Researcher: The target is UDP-glucuronate decarboxylase, with this sequence: MSEQRAVILGAAGFIGSHLSDRFLAEGWRVTGVDNLITGTLRNLEHLAREPRFDFIQADVCAPLAISGRVDAVLDFASPASPVDYLRHPFETLHVGSVGVENALELARRSGAPFLLSSTSEVYGDPLEHPQRESYWGNVNPVGPRAVYDEAKRFAEAITVAYRRYREVPVRIARIFNTYGPRMRLDDGRVVPTFVAQALRGEPITVFGDGTQTRSFCYVDDNVEAIWRLLHSDCQEPVNVGDDHEMTVLEFAQAVQRLVGRTVPIEHRPLPQDDPRVRRPDLTRARERLGWAPRIGFEEGMRRTIDWFRAHV

The starting minibinder is: MTEEELREEVEDLLRVIDAFKEMFGDFAAELLEKMREYVDENADSLTEEEIEKGLPELAQMYFQYYGD

The two are predicted to dock like this:
Amino acid sequence: MSEQRAVILGAAGFIGSHLSDRFLAEGWRVTGVDNLITGTLRNLEHLAREPRFDFIQADVCAPLAISGRVDAVLDFASPASPVDYLRHPFETLHVGSVGVENALELARRSGAPFLLSSTSEVYGDPLEHPQRESYWGNVNPVGPRAVYDEAKRFAEAITVAYRRYREVPVRIARIFNTYGPRMRLDDGRVVPTFVAQALRGEPITVFGDGTQTRSFCYVDDNVEAIWRLLHSDCQEPVNVGDDHEMTVLEFAQAVQRLVGRTVPIEHRPLPQDDPRVRRPDLTRARERLGWAPRIGFEEGMRRTIDWFRAHV
Amino acid sequence: MTEEELREEVEDLLRVIDAFKEMFGDFAAELLEKMREYVDENADSLTEEEIEKGLPELAQMYFQYYGD
């Protein structure tokens, strides 16, 4: 009786490393694949002596030399920050095209399901709020964000084509804002930036008056949704996120309180028009997965702050 | 780092600054133009660390404006 084996592309990244932990905890073997451009082996250090985990440094745009039993392929290989994808535009496009096709072919020849990490960016600057999975998006295909947005929209299209025409079982997670331990400190994301500023005794930088809202999903809830989605029969895209909105200012104030340092909040200029905020409708996740986020903001932030306190 | 590798990283930074100017338009144009001029004038003396620090405030603005 062989252990089940997952191949996780992007395993040295934020979410990929947490997925590796979850699959190992469930008794699977895990083969992690990462080119280490944005991922880091530090996210996998705790697995150094885990005999059921092995790591391949590889580019997913090259043929994947993976042999033996494969029971699931999960693709989390993509730079998601504008700092990263604007510096690596062709790599981002190719990961979303050739890279996804290579992962789909691995799943096909293995007789395994394929799970795509998609993104709320497929909705673009949405014209409805919240976004249901039936919404087609509002995306500028030749704008400065097109590299990432179109790479992910293409990745969904080729994934669906493999379902329809090559009989690959597929799962598509449209991931919204996610936070937790192992996030990068240097890509400008709200959670790690505010936490690092507060831990260092620096002012927390809030852009605009801070009344704009965000929804943040704790990474363990994200991982649970991914686990349930993989084991479901849902082959349509599913939003994965938290629909609880907070203002950026409320978030800054919560970080002040939870870190326990009274640092000033400094405001920076922001365009006056409201951005078209992405917030998930979670109906499909509830109905098809029996899933909703369970980890409240205060508990998720306490765990996140504890991580950064040990690493700042 | 070779001179050629450093030049490529500076050019990447300039391209990223230009993309942010397109994203934010006139609102951030003065700040981004000042950043661009600084990078151009100091291209031969910028360190790898300085190149990597170039965009953190812009990235913060991006995520607090667009979300994600």

Modeller: All the structures and binding effects we discuss are inferred by computation, not observed in experiments.

Researcher: What does Gln60→Met do in the binder's third helix?

Modeller: Predicted binding is essentially unchanged. Gln60 rests against the target's Gly188, Thr193 and Phe207 and hydrogen-bonds to Thr205. Methionine keeps the packing but loses the hydrogen bond, which suggests that filling this space matters more than having a polar tip. The starting design remains the current lead.

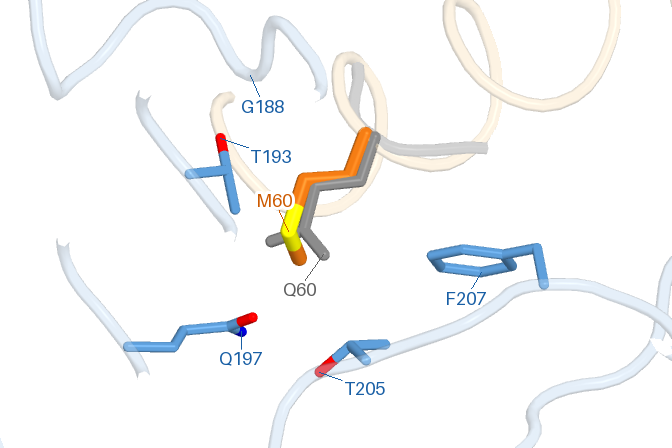
Gln60→Met beside the target's Gly188, Thr193, Thr205 and Phe207, with the old side chain in gray, the new one in orange and target residues in blue. These views use one predicted model apiece and draw its polar contacts as dashes; the text counts only contacts that most of the models share.

Researcher: And Asp12→Glu, in the first helix?

Modeller: It is computed to be neutral. Asp12 only grazes the target's Arg87, while the longer glutamate reaches it to form a salt bridge. The charges suit each other, but the pairing may do little more than offset the cost of pulling both groups away from water. The replacement is not kept.

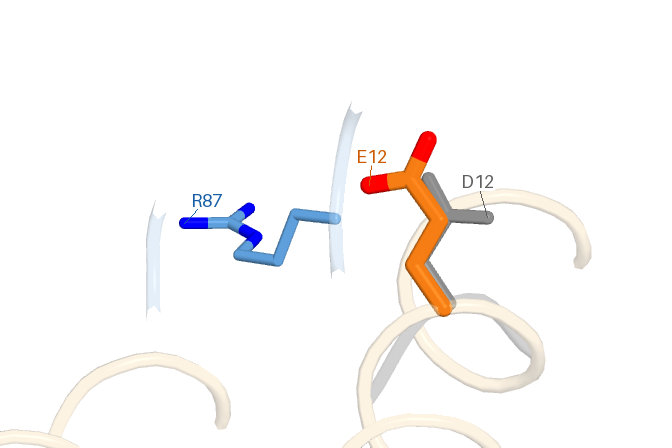
Asp12→Glu with the target's Arg87.

Researcher: What about Glu22→Trp, further along that helix?

Modeller: There is no clear predicted change. Glu22 lies against the target's Pro144, and tryptophan's broad ring extends that contact to Val142 and Gly143. Meanwhile the binder's terminal Asp68 trades its polar links to the target's Ser120, Arg189 and Arg278 for packing on Arg189 and Phe216. These effects may cancel, and Glu22 stays.

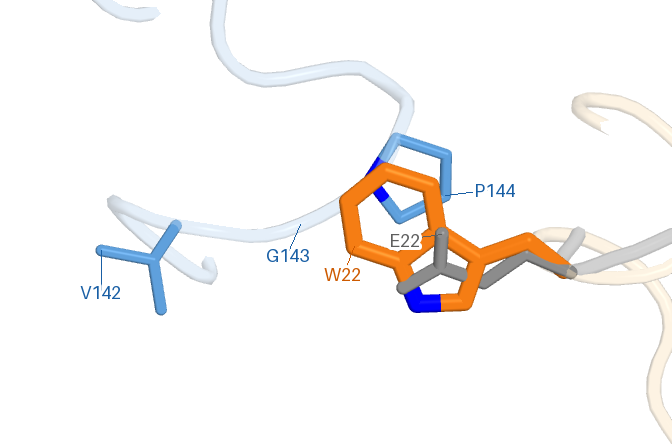
Glu22→Trp beside the target's Val142, Gly143 and Pro144.

Researcher: How does Gly67→Asp + Asp68→Leu fare in the binder's tail?

Modeller: Predicted binding is weaker, so the current lead stands. Originally, Gly67 hydrogen-bonds through its backbone to the target's Arg278, while Asp68 hydrogen-bonds to Ser120 and Arg189 and forms a salt bridge with Arg278, despite lying near the like-charged Glu121. The variant cannot be placed reliably on the target, so its contacts are unknown. Leucine lacks aspartate's polar side chain, and replacing glycine restricts the backbone; either could be responsible.

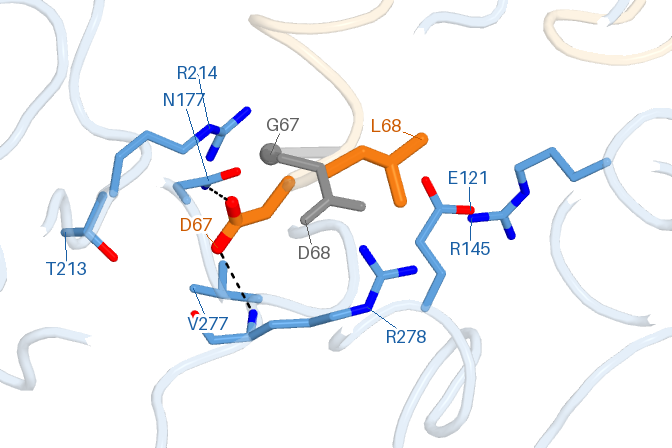
Gly67→Asp + Asp68→Leu near the target's Glu121, Asn177, Arg214 and Arg278.

Researcher: What happens with Met23→Ile in the first helix?

Modeller: The prediction stays about level. Both hydrophobic side chains sit against the target's Pro144 and Arg145, so this patch seems to accept a branched shape as readily as a flexible chain. The binder's Asp68 loses its links to the target's Ser120 and Arg278 without an evident net cost. Met23 is retained.

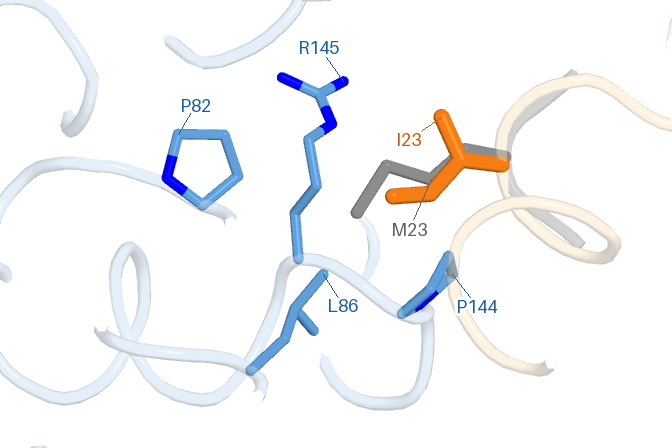
Met23→Ile beside the target's Pro144 and Arg145.

Researcher: And Tyr65→Glu, near the end of the third helix?

Modeller: That is predicted to impair binding. Tyr65 packs against the target's Leu270, Pro271 and Pro275, hydrogen-bonds to Asp273, and reaches Arg214 through its backbone. No dependable bound arrangement emerges for the variant. A plausible reason is that glutamate removes the ring from a nonpolar surface and brings negative charge toward Asp273. Tyrosine stays.

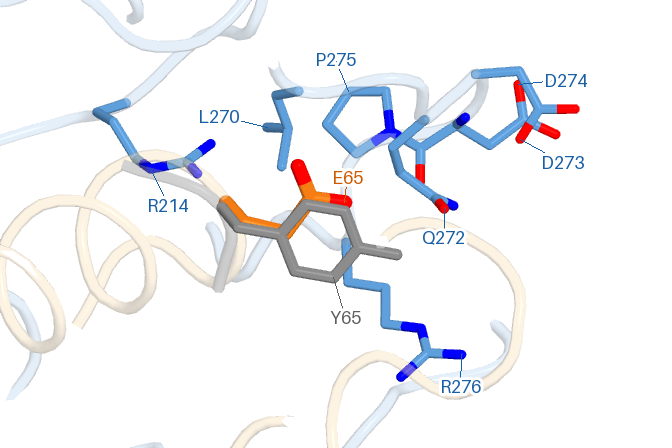
Tyr65→Glu among the target's Arg214, Leu270, Asp273 and Pro275.

Researcher: What comes of Phe27→Trp + Met61→Ala, in the second and third helices?

Modeller: Together they leave predicted binding much as it was. Tryptophan covers the same target residues as phenylalanine, Pro269, Leu270 and Pro271, and alanine still touches the target's Phe207, as methionine does. Both positions may tolerate a change in size, though opposing effects could be hidden. Neither replacement is carried forward.

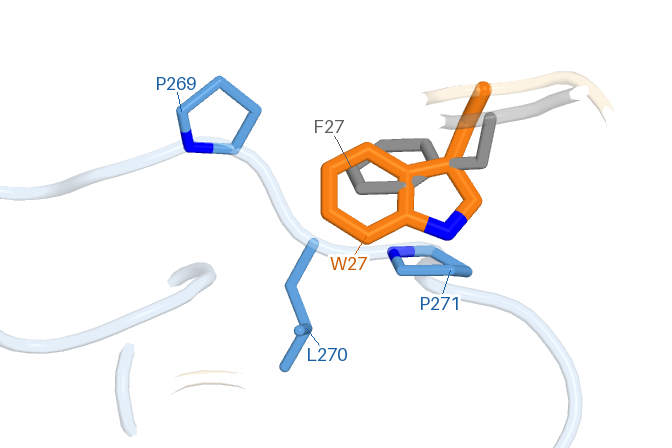
Phe27→Trp beside the target's Pro269, Leu270 and Pro271.

Researcher: What does Pro56→Phe do in the third helix?

Modeller: It brings a large predicted gain. Proline scarcely reaches the target's Gly188, whereas phenylalanine lies across Asp186, Gly188 and Thr193. With no side chain, Gly188 leaves backbone exposed that a flat ring can cover. Replacing proline also restores a backbone NH, which may steady the helix. Although the binder's Phe27 loses contact with the target's Leu270, this variant becomes the current lead.

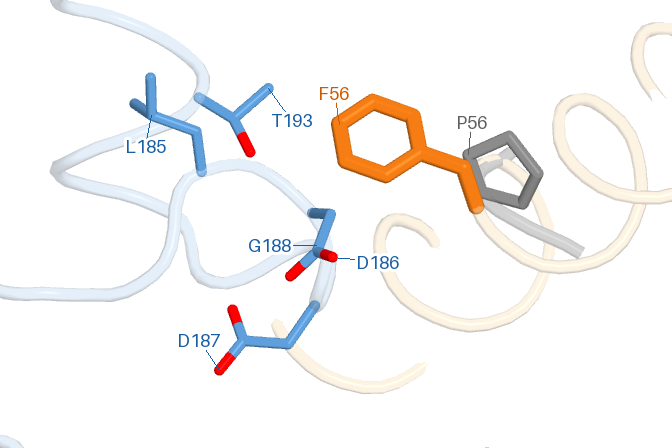
Pro56→Phe beside the target's Asp186, Gly188 and Thr193.

Researcher: How about Asp12→Glu + Ala59→Asn, in the first and third helices?

Modeller: Predicted binding is stronger, and both replacements enter the current lead. Asp12 already has a salt bridge to the target's Arg87 in this background; glutamate keeps it and adds packing. Ala59 only brushes the target's Val83, Asp187 and Gly188. Asparagine fits against Pro82, Val83 and Asp187, hydrogen-bonding to Ser81 and the backbones of Val83 and Asp187.

An amide both donates and accepts hydrogen bonds, which suits a gap lined with backbone groups. Since Asp12→Glu alone was neutral, Asn59 is the likelier contributor, but it is never tested alone. Other contacts also shift, with the binder's Tyr65 now reaching the target's Phe207.

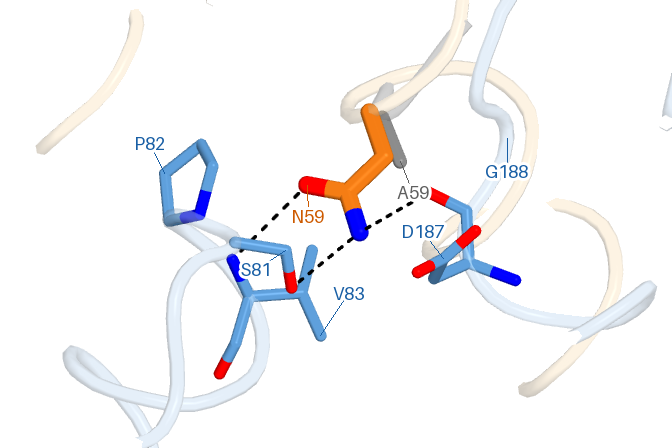
Ala59→Asn among the target's Ser81, Pro82, Val83 and Asp187.

Researcher: What about Phe27→Met in the second helix?

Modeller: It makes little difference to predicted binding. Phe27 now touches the target's Leu270 and Asp273, and methionine keeps only the Asp273 contact. A ring therefore seems dispensable here, though the current lead keeps it.

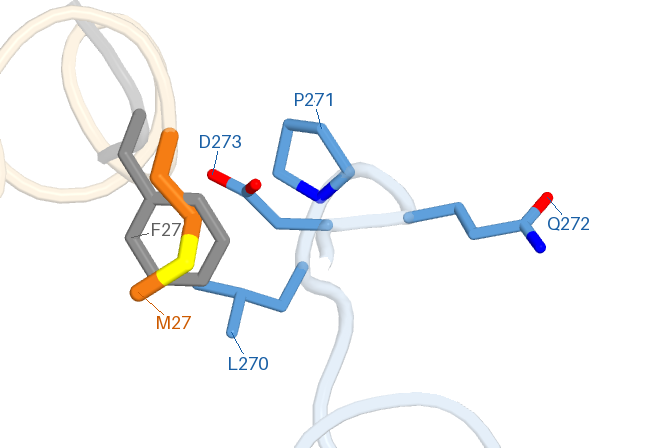
Phe27→Met near the target's Leu270 and Asp273.

Researcher: And Glu57→Asp in the third helix?

Modeller: Neither a gain nor a loss is predicted. The shorter acid preserves the salt bridge with the target's Arg268, so either length appears to serve. Nearby, the binder's Lys53 comes close to that like-charged arginine, and its Gln60 gains a hydrogen bond to the target's Thr205 backbone while leaving Gly188. Glu57 stays.

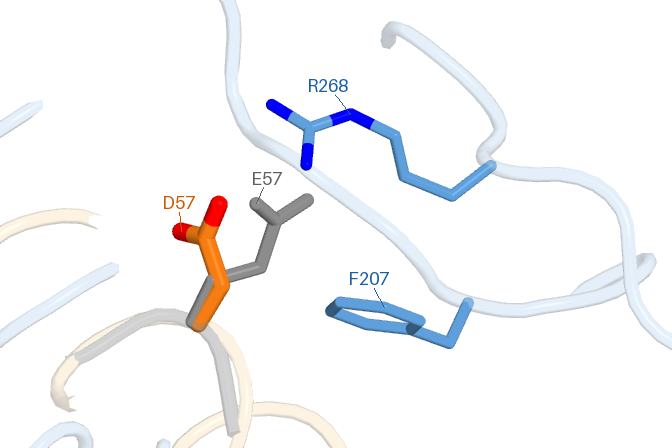
Glu57→Asp with the target's Phe207 and Arg268.

Researcher: How does Ala19→Gln + Asn59→Asp fare, in the first and third helices?

Modeller: The pair is computed to be roughly neutral and is not adopted. Glutamine keeps alanine's contact with the target's Leu86 and extends to Pro144. Aspartate retains the hydrogen bonds to the target's Ser81 and Val83 backbone, but loses the Pro82 packing and the bond to the Asp187 backbone, consistent with losing the amide donor. Position 59 may accept either small polar residue, or Gln19 may be compensating.

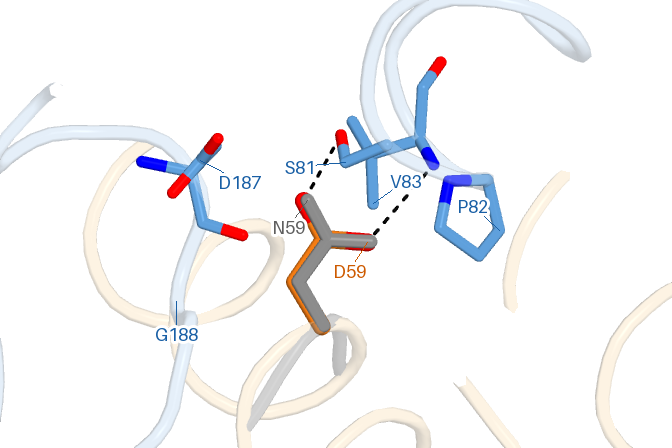
Asn59→Asp among the target's Ser81, Pro82, Val83 and Asp187.

Researcher: What happens with Glu12→Ser + Gly67→Glu, in the first helix and the tail?

Modeller: The result is a predicted loss. Serine reduces the salt bridge and packing with the target's Arg87 to a hydrogen bond. Gly67, whose backbone now bonds to the target's Arg214, gives way to a glutamate that packs against Asn177, Arg214, Val277 and Arg278 and hydrogen-bonds to Asn177 and the Arg278 backbone.

Those added contacts do not explain the outcome. The cost could come from the lost salt bridge or from crowding the tail, as the binder's Gln64 and Tyr65 also lose some contacts. The current lead is unchanged.

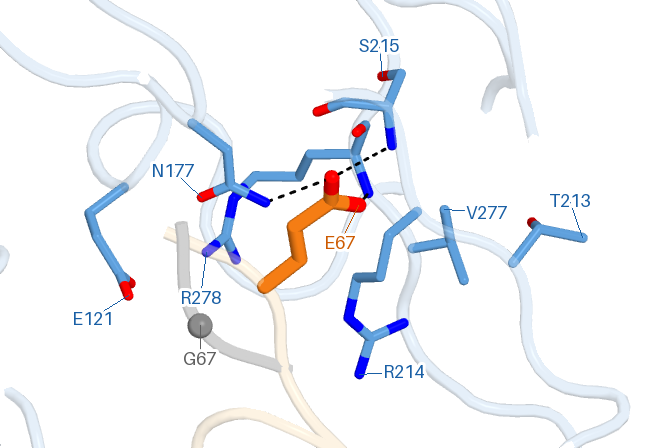
Gly67→Glu among the target's Asn177, Arg214, Val277 and Arg278.

Researcher: And Leu31→Tyr in the second helix?

Modeller: This is computed to be favorable, and it joins the current lead. Leucine touches only the target's Leu270, while tyrosine spans Phe207, Arg268, Pro269 and Leu270. The larger ring probably helps by covering adjoining aromatic and aliphatic surfaces. The binder's Asp68 also gains a backbone hydrogen bond to the target's Glu121.

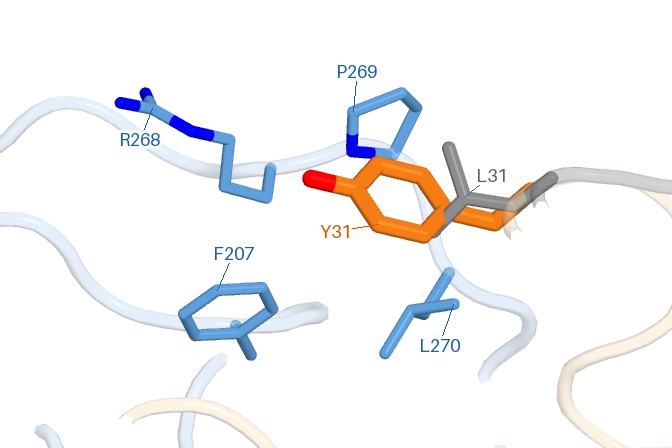
Leu31→Tyr against the target's Phe207, Arg268, Pro269 and Leu270.

Researcher: Which design is best overall?

Modeller: The one carrying Asp12→Glu + Leu31→Tyr + Pro56→Phe + Ala59→Asn. Its predicted binding is far stronger than the starting design's, and its interface is modelled with confidence. Its sequence is: MTEEELREEVEELLRVIDAFKEMFGDFAAEYLEKMREYVDENADSLTEEEIEKGLFELNQMYFQYYGD

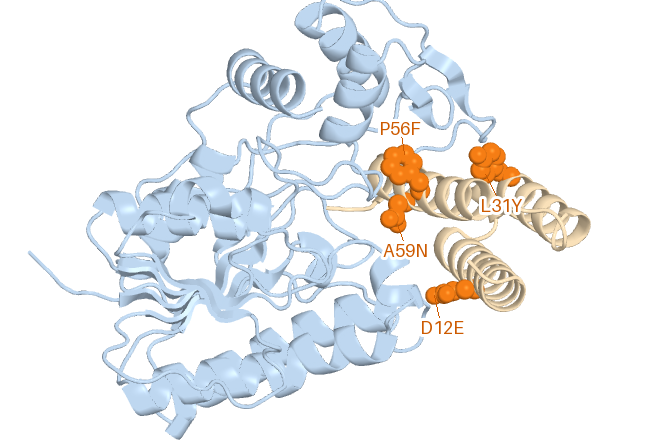
The final complex, with the target in pale blue, the binder in pale orange and the side chains that differ from the start as orange spheres.

Researcher: So what does this target want from a binder?

Modeller: The predictions favor an interface centered on the binder's third helix and tail, with aromatic rings covering underused surface: Phe56 over the target's Asp186 to Gly188 and Thr193, and the second helix's Tyr31 over Phe207 and Arg268 to Leu270. They favor keeping Tyr65 against the target's Leu270 and Pro275, and probably a small polar residue at binder position 59, facing Ser81. The binder's Tyr62, Phe63 and Gln64 also make extensive modelled contacts, but are never varied.

Acids at binder positions 12 and 57 pair with the target's Arg87 and Arg268, although their length seems to matter little. Binder positions 22, 23, 27 and 60 tolerate the hydrophobic alternatives tried, without a predicted gain.

The predictions argue against proline at position 56 and glutamate at 65. They also favor leaving the Gly67 and Asp68 tail intact: both variants with an acid at 67 have weaker predicted binding, though each carries another replacement that could account for it.